Scientist: The target is a DUF2294 domain-containing protein from Eubacteriales, possibly just one domain of it: MQIGEFKQEIIRVNNKVNIEVFGQGLKSQRVEIFQDKILIIAHNNRVKMLSMVERTDNITSKIMDIALIMEFKDRFITAMEEHLGIKVLTHLKDYDPKSEISASVSILEKPVEELLPTIIVKK

The starting design is an 85-residue minibinder: DLENGVISEDDAAELLEELIKDVKNGKFKSAEEFSEYAEDAVERQAEEDADDFDDDDYDKGQNIYNVLMFLLFVVASYYGILFNQ

How does it sit?

Colleague: Every structure here is a computed model, and every binding outcome is a prediction drawn from one. The binder lays helices 1 and 3 across a largely hydrophobic patch. Its L16 and L71 both touch target M49 and M64, while its D10 and K24 form salt bridges with target K48 and D57.

Scientist: What happens with D10→L + I20→Y?

Colleague: The model rates that mutant far less likely to bind and cannot place it reliably. In helix 1, leucine cannot keep D10's salt bridge to target K48, and tyrosine may crowd target V53, where I20 rests. Either could be responsible.

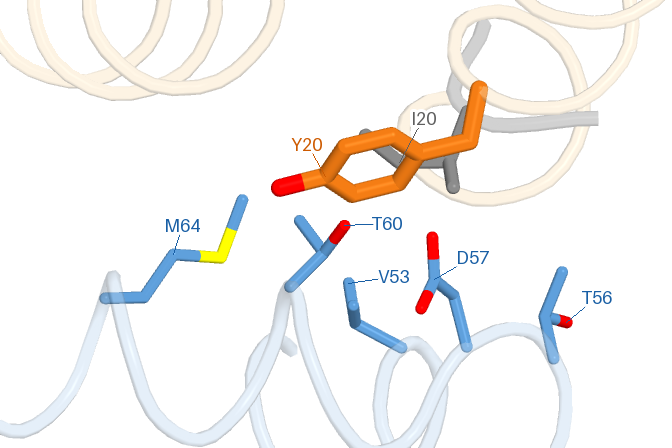
Binder I20→Y overlaid on the earlier pose near target V53 and T60, with the old side chain gray, the new one orange and target residues blue. These views use one predicted model apiece and draw its polar contacts as dashes; the discussion ignores those that don't recur across predictions.

Scientist: And V67→I + F70→P?

Colleague: Predicted binding becomes much less likely, with no dependable pose. In helix 3, V67 meets target F22 and M49, and F70 covers target A67, L68 and E71. Isoleucine adds little bulk, whereas proline removes a ring and disrupts helical hydrogen bonding, making it the likelier cause.

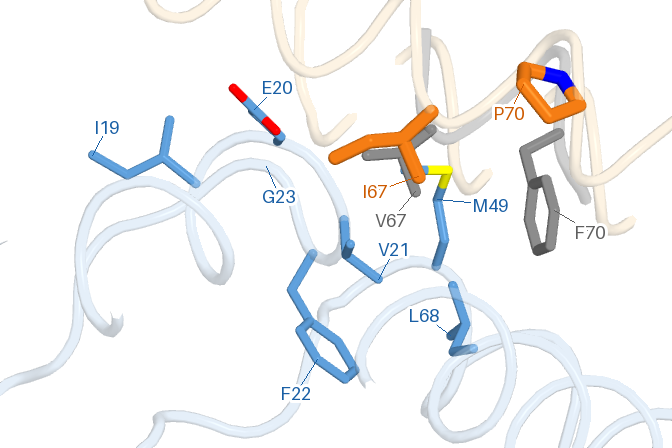
Binder V67→I + F70→P overlaid on the earlier pose beside target F22, M49 and L68.

Scientist: What about L16→M + E17→P + F70→L?

Colleague: It is far less likely to bind, by the model, and its position is uncertain. Proline may distort helix 1 where E17 touches target M52 and hydrogen-bonds to T56. The other substitutions stay hydrophobic but reshape L16, against target M49, V53 and M64, and shrink F70.

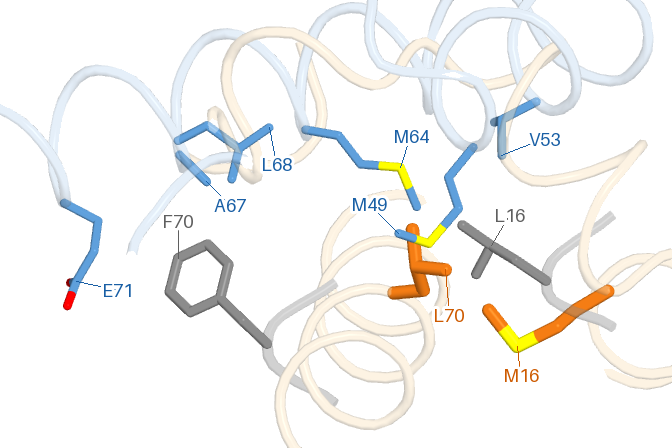
Binder F70→L + L16→M overlaid on the earlier pose near target M49, M64 and L68.

Scientist: How does I20→V + N63→R fare?

Colleague: The modelled chance of binding drops sharply, and no convincing complex emerges. Valine trims the side chain facing target V53. N63, in helix 3, lies against the target's loop residue G23, where a long, charged arginine might not fit.

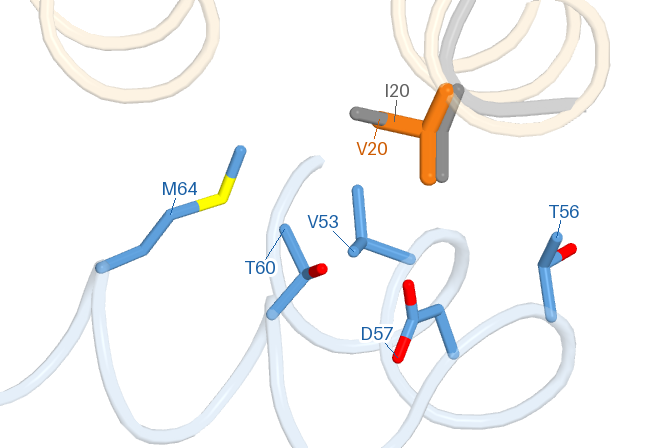
Binder I20→V overlaid on the earlier pose near target V53 and T60.

Scientist: And I20→V + V23→A + Y79→F?

Colleague: This mutant is more likely to bind, by the model, and becomes the running best. V20 keeps target V53 and adds T60. Position 23, in helix 1, has no steady target contact before or after. Losing its hydroxyl, position 79 in helix 3 now grazes target D57 and T60, while binder K24 loses its salt bridge. No substitution can be credited alone, but valine is evidently acceptable here, which casts suspicion on N63→R in the previous mutant.

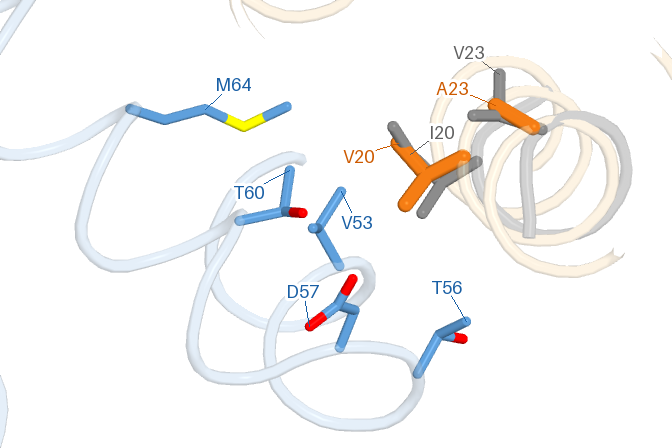
Binder I20→V + V23→A, shown with target V53, T56, D57 and T60.

Scientist: What does E17→D + V75→M do on top of that?

Colleague: The predicted likelihood of binding rises, so both substitutions join the running best. The shorter D17 keeps target M52 and the hydrogen bond to T56. In helix 3, V75 only brushes target T60 and M64, whereas M75 settles against M64, plausibly because a longer, flexible hydrophobic chain fills the space better. Binder L82 now leans on T60 as V20 leaves it, and K24 trades a hydrogen bond to the T56 backbone for its salt bridge to D57.

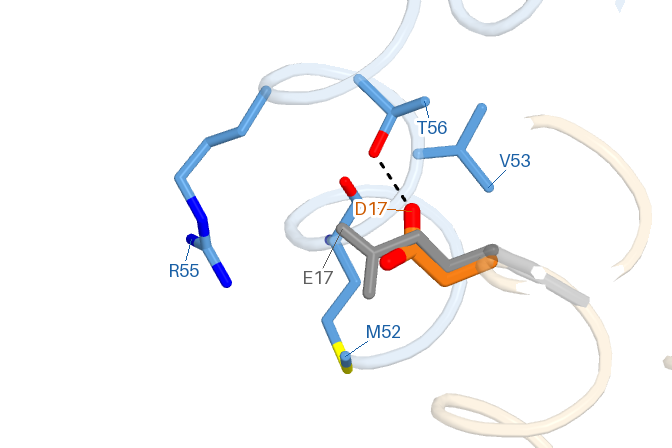
Binder E17→D beside target M52, R55 and T56.

Scientist: What about E3→A + D17→E?

Colleague: The model finds it about as likely to bind, so the running best stands. Position 3, in a loop, stays clear of the target. E17 keeps D17's contacts and adds a salt bridge to target R55, without apparent benefit. That hints that V75→M matters more in the previous gain, though it is never tested alone.

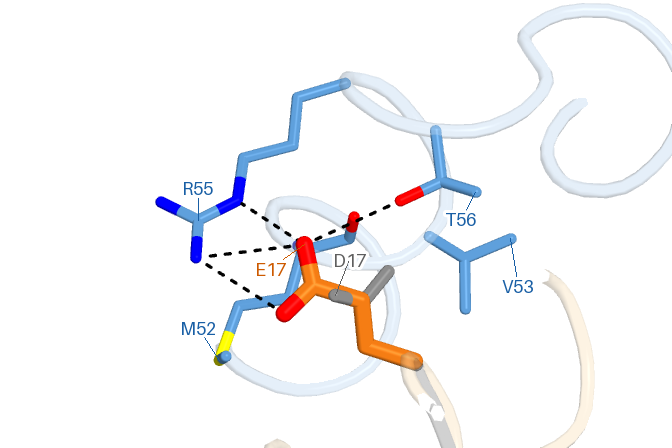
Binder D17→E near target M52, R55 and T56.

Scientist: And V20→G + L82→F + F83→L?

Colleague: Binding is predicted to be far less likely, with no trustworthy pose. Glycine leaves no side chain for target V53 and tends to loosen helices. Near the end of helix 3, phenylalanine enlarges L82, against target T60, while leucine replaces F83, which skims D57 and T60. Their effects cannot be separated.

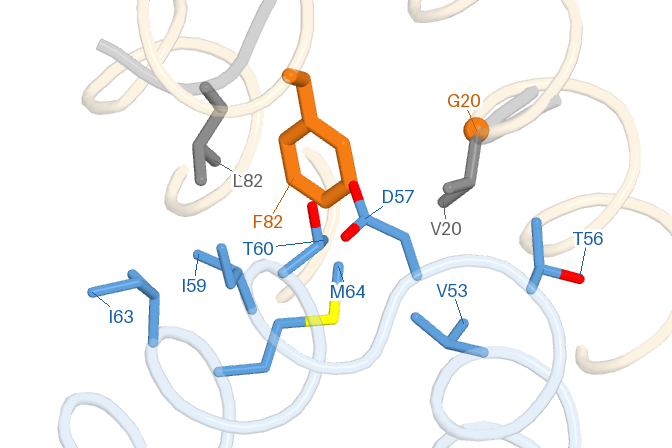
Binder L82→F + V20→G overlaid on the earlier pose near target V53, T60 and I63.

Scientist: How about V20→E + N63→F + F70→K?

Colleague: The model makes it much less likely to bind and finds no clear placement. Charges replace the hydrophobic groups facing target V53, A67 and L68, and burying charge is costly. Phenylalanine also adds bulk beside target G23.

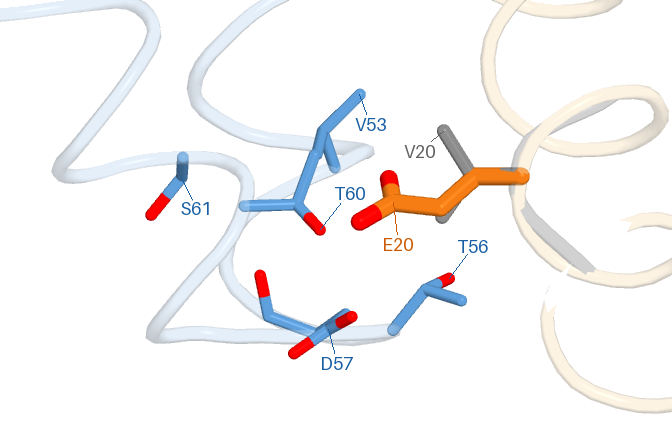
Binder V20→E overlaid on the earlier pose near target V53, D57 and T60.

Scientist: What comes of E9→D + D10→L + V20→A?

Colleague: Its predicted chance of binding falls steeply, and the pose is unreliable. Binder E9 and D10 both meet target K48 from helix 1, and this shortens one and removes the other's charge. Alanine also offers target V53 less surface. Both mutants carrying D10→L fare badly, but both also alter position 20.

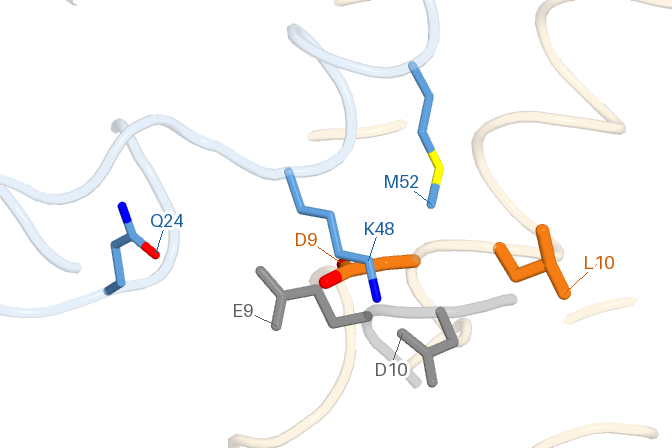
Binder E9→D + D10→L with target Q24, K48 and M52.

Scientist: And A12→Y + Y78→W?

Colleague: That one is far less likely to bind, by the model, which settles on no firm arrangement. A12, in helix 1, sits against target M49, and Y78, in helix 3, against I63. Both grow, so crowding is plausible, especially where a ring replaces a methyl group.

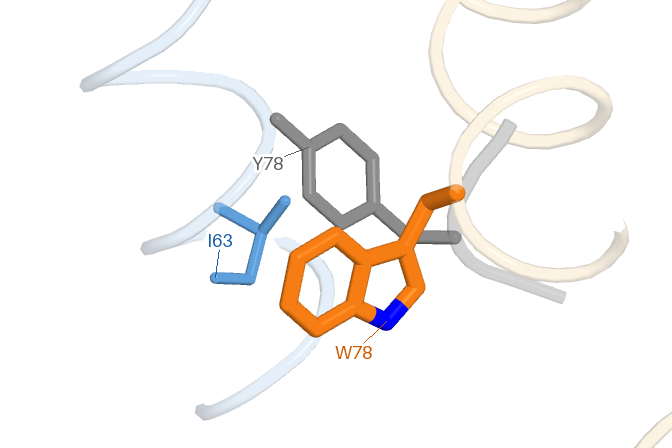
Binder Y78→W overlaid on the earlier pose beside target I63.

Scientist: What about E9→L + I64→L + L82→D?

Colleague: Modelled binding is much less likely, and the placement is doubtful. Position 9 loses its negative charge near target K48, and aspartate replaces the leucine resting on T60. Binder I64, in helix 3, only grazes target G23 and M49, so its substitution looks mildest.

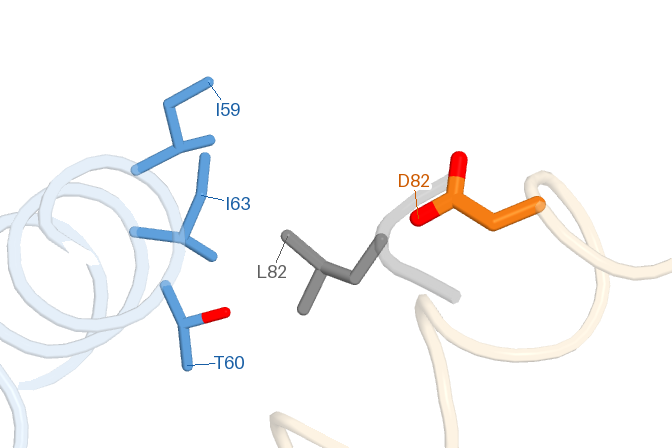
Binder L82→D overlaid on the earlier pose near target I59, T60 and I63.

Scientist: How does D10→S + A12→R do?

Colleague: The model puts its chance of binding far lower, without a credible pose. Serine cannot form the salt bridge to target K48. Arginine brings bulk to target M49 and a positive charge near that lysine, so both substitutions may hurt.

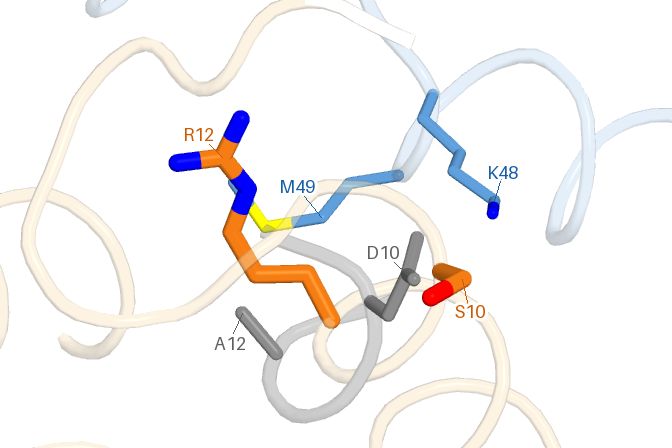
Binder A12→R + D10→S overlaid on the earlier pose beside target K48 and M49.

Scientist: And E14→D + L71→V + M75→E?

Colleague: It is predicted to be much less likely to bind, and cannot be positioned with confidence. E14, in helix 1, merely brushes target M52. The helix 3 changes probably matter more: valine shortens the leucine spanning target M49, M64 and L68, and glutamate puts a charge against M64.

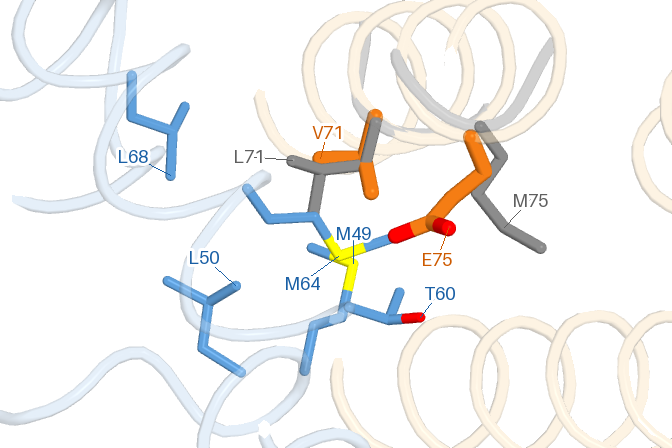
Binder L71→V + M75→E overlaid on the earlier pose near target M49, M64 and L68.

Scientist: What happens with K21→L + K24→W + I64→Y?

Colleague: By the model, binding is far less likely, although a pose survives. In helix 1, L21 touches target T56 just as K21 does. W24 stays against target D57 but replaces the salt bridge with hydrogen bonds to D57 and T60. Y64 presses on target G23, and binder E14 moves onto M52, while L82 leaves T60. Losing the charge pair and the L82 contact may outweigh the additions.

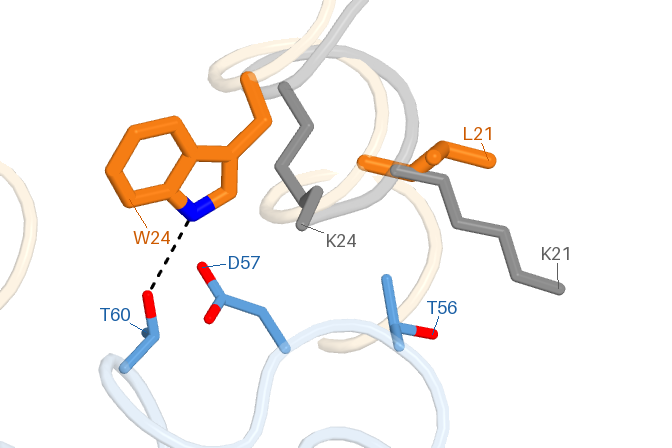
Binder K24→W + K21→L beside target T56, D57 and T60.

Scientist: How about A12→I + D17→M?

Colleague: The predicted odds of binding drop a long way, leaving no reliable pose. Methionine gives up the acidic group at the position that hydrogen-bonds to target T56, and isoleucine may crowd M49. Tyrosine, arginine and isoleucine at 12 all accompany large losses, which suggests little room there.

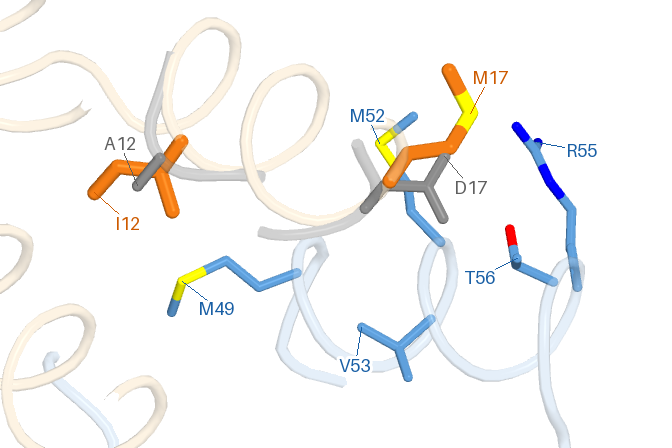
Binder D17→M + A12→I with target M49, M52 and T56.

Scientist: And A13→I + K24→N + V67→L?

Colleague: The model still places this mutant but judges it far less likely to bind. I13, in helix 1, keeps alanine's contacts with target K48, M49 and M52. N24 hydrogen-bonds to target D57 without a salt bridge, and L67 adds target L68 to F22 and M49. Binder L71 and V74 gain target L50 and I63, but D10 loses its salt bridge, L16 leaves M64 and L82 leaves T60. The larger side chains may be shifting the helices.

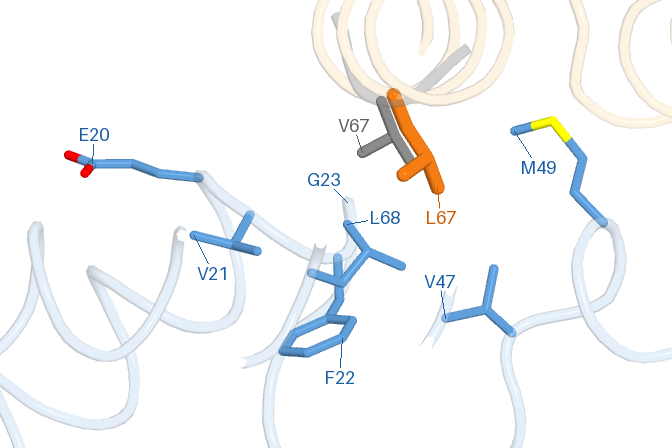
Binder V67→L near target F22, M49 and L68.

Scientist: What about G5→A + D17→E + I64→Q?

Colleague: It is less likely to bind, by the model, so the running best stays. Position 5, in a loop, remains off the target, Q64 skims target G23 and M49 as I64 does, and E17 again reaches R55. Binder V20 gains T60, V74 loses M64, and K24 exchanges its salt bridge for a hydrogen bond to the T56 backbone. Since D17→E makes little difference alongside E3→A, the other substitutions are more suspect, though their own contacts don't explain the loss.

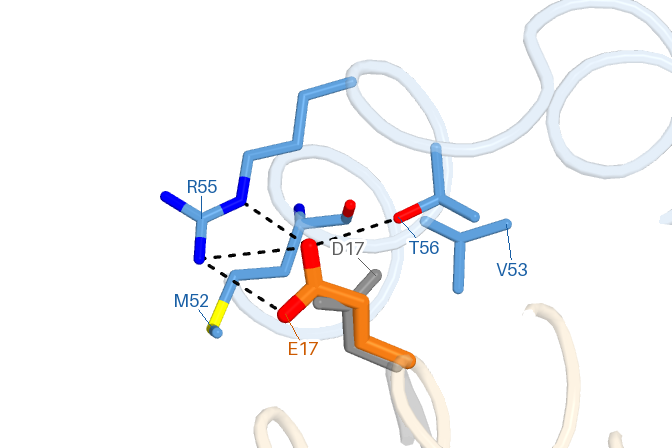
Binder D17→E shown with target M52, V53, R55 and T56.

Scientist: Which design is best overall?

Colleague: The one carrying E17→D + I20→V + V23→A + V75→M + Y79→F. It is predicted to be far more likely to bind than the start, with a confidently modelled interface. Its sequence is: DLENGVISEDDAAELLDELVKDAKNGKFKSAEEFSEYAEDAVERQAEEDADDFDDDDYDKGQNIYNVLMFLLFVMASYFGILFNQ

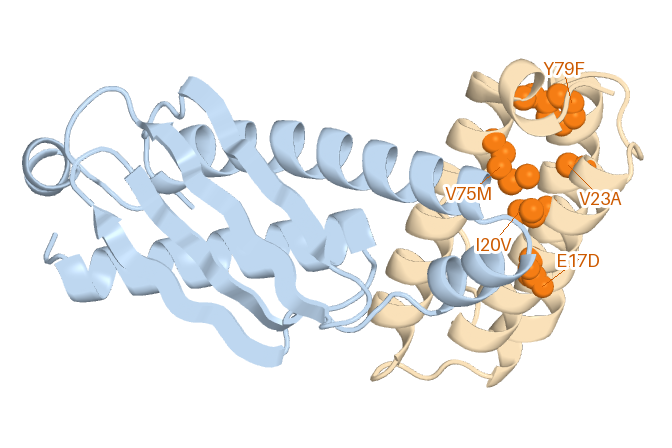
The whole final complex, with the target pale blue, the binder pale orange and side chains that differ from the start as orange spheres.

Scientist: So what does this target want from a binder?

Colleague: The predictions favor hydrophobic cover over target M49, V53, M64 and L68, from binder L16, V20, V67, F70, L71, V74 and M75, with Y78 and L82 extending it to target I63 and T60. They favor alanine at binder 12 and 13, and a compact residue at 63. Around the rim, they favor acids at 9 and 10 for target K48, either acid at 17 for T56, and lysine at 24 for D57. They disfavor helical prolines, charges on the hydrophobic face, shrinking 20 below valine and adding bulk at close contacts. Because the substitutions all come in groups, each single-position preference remains an inference.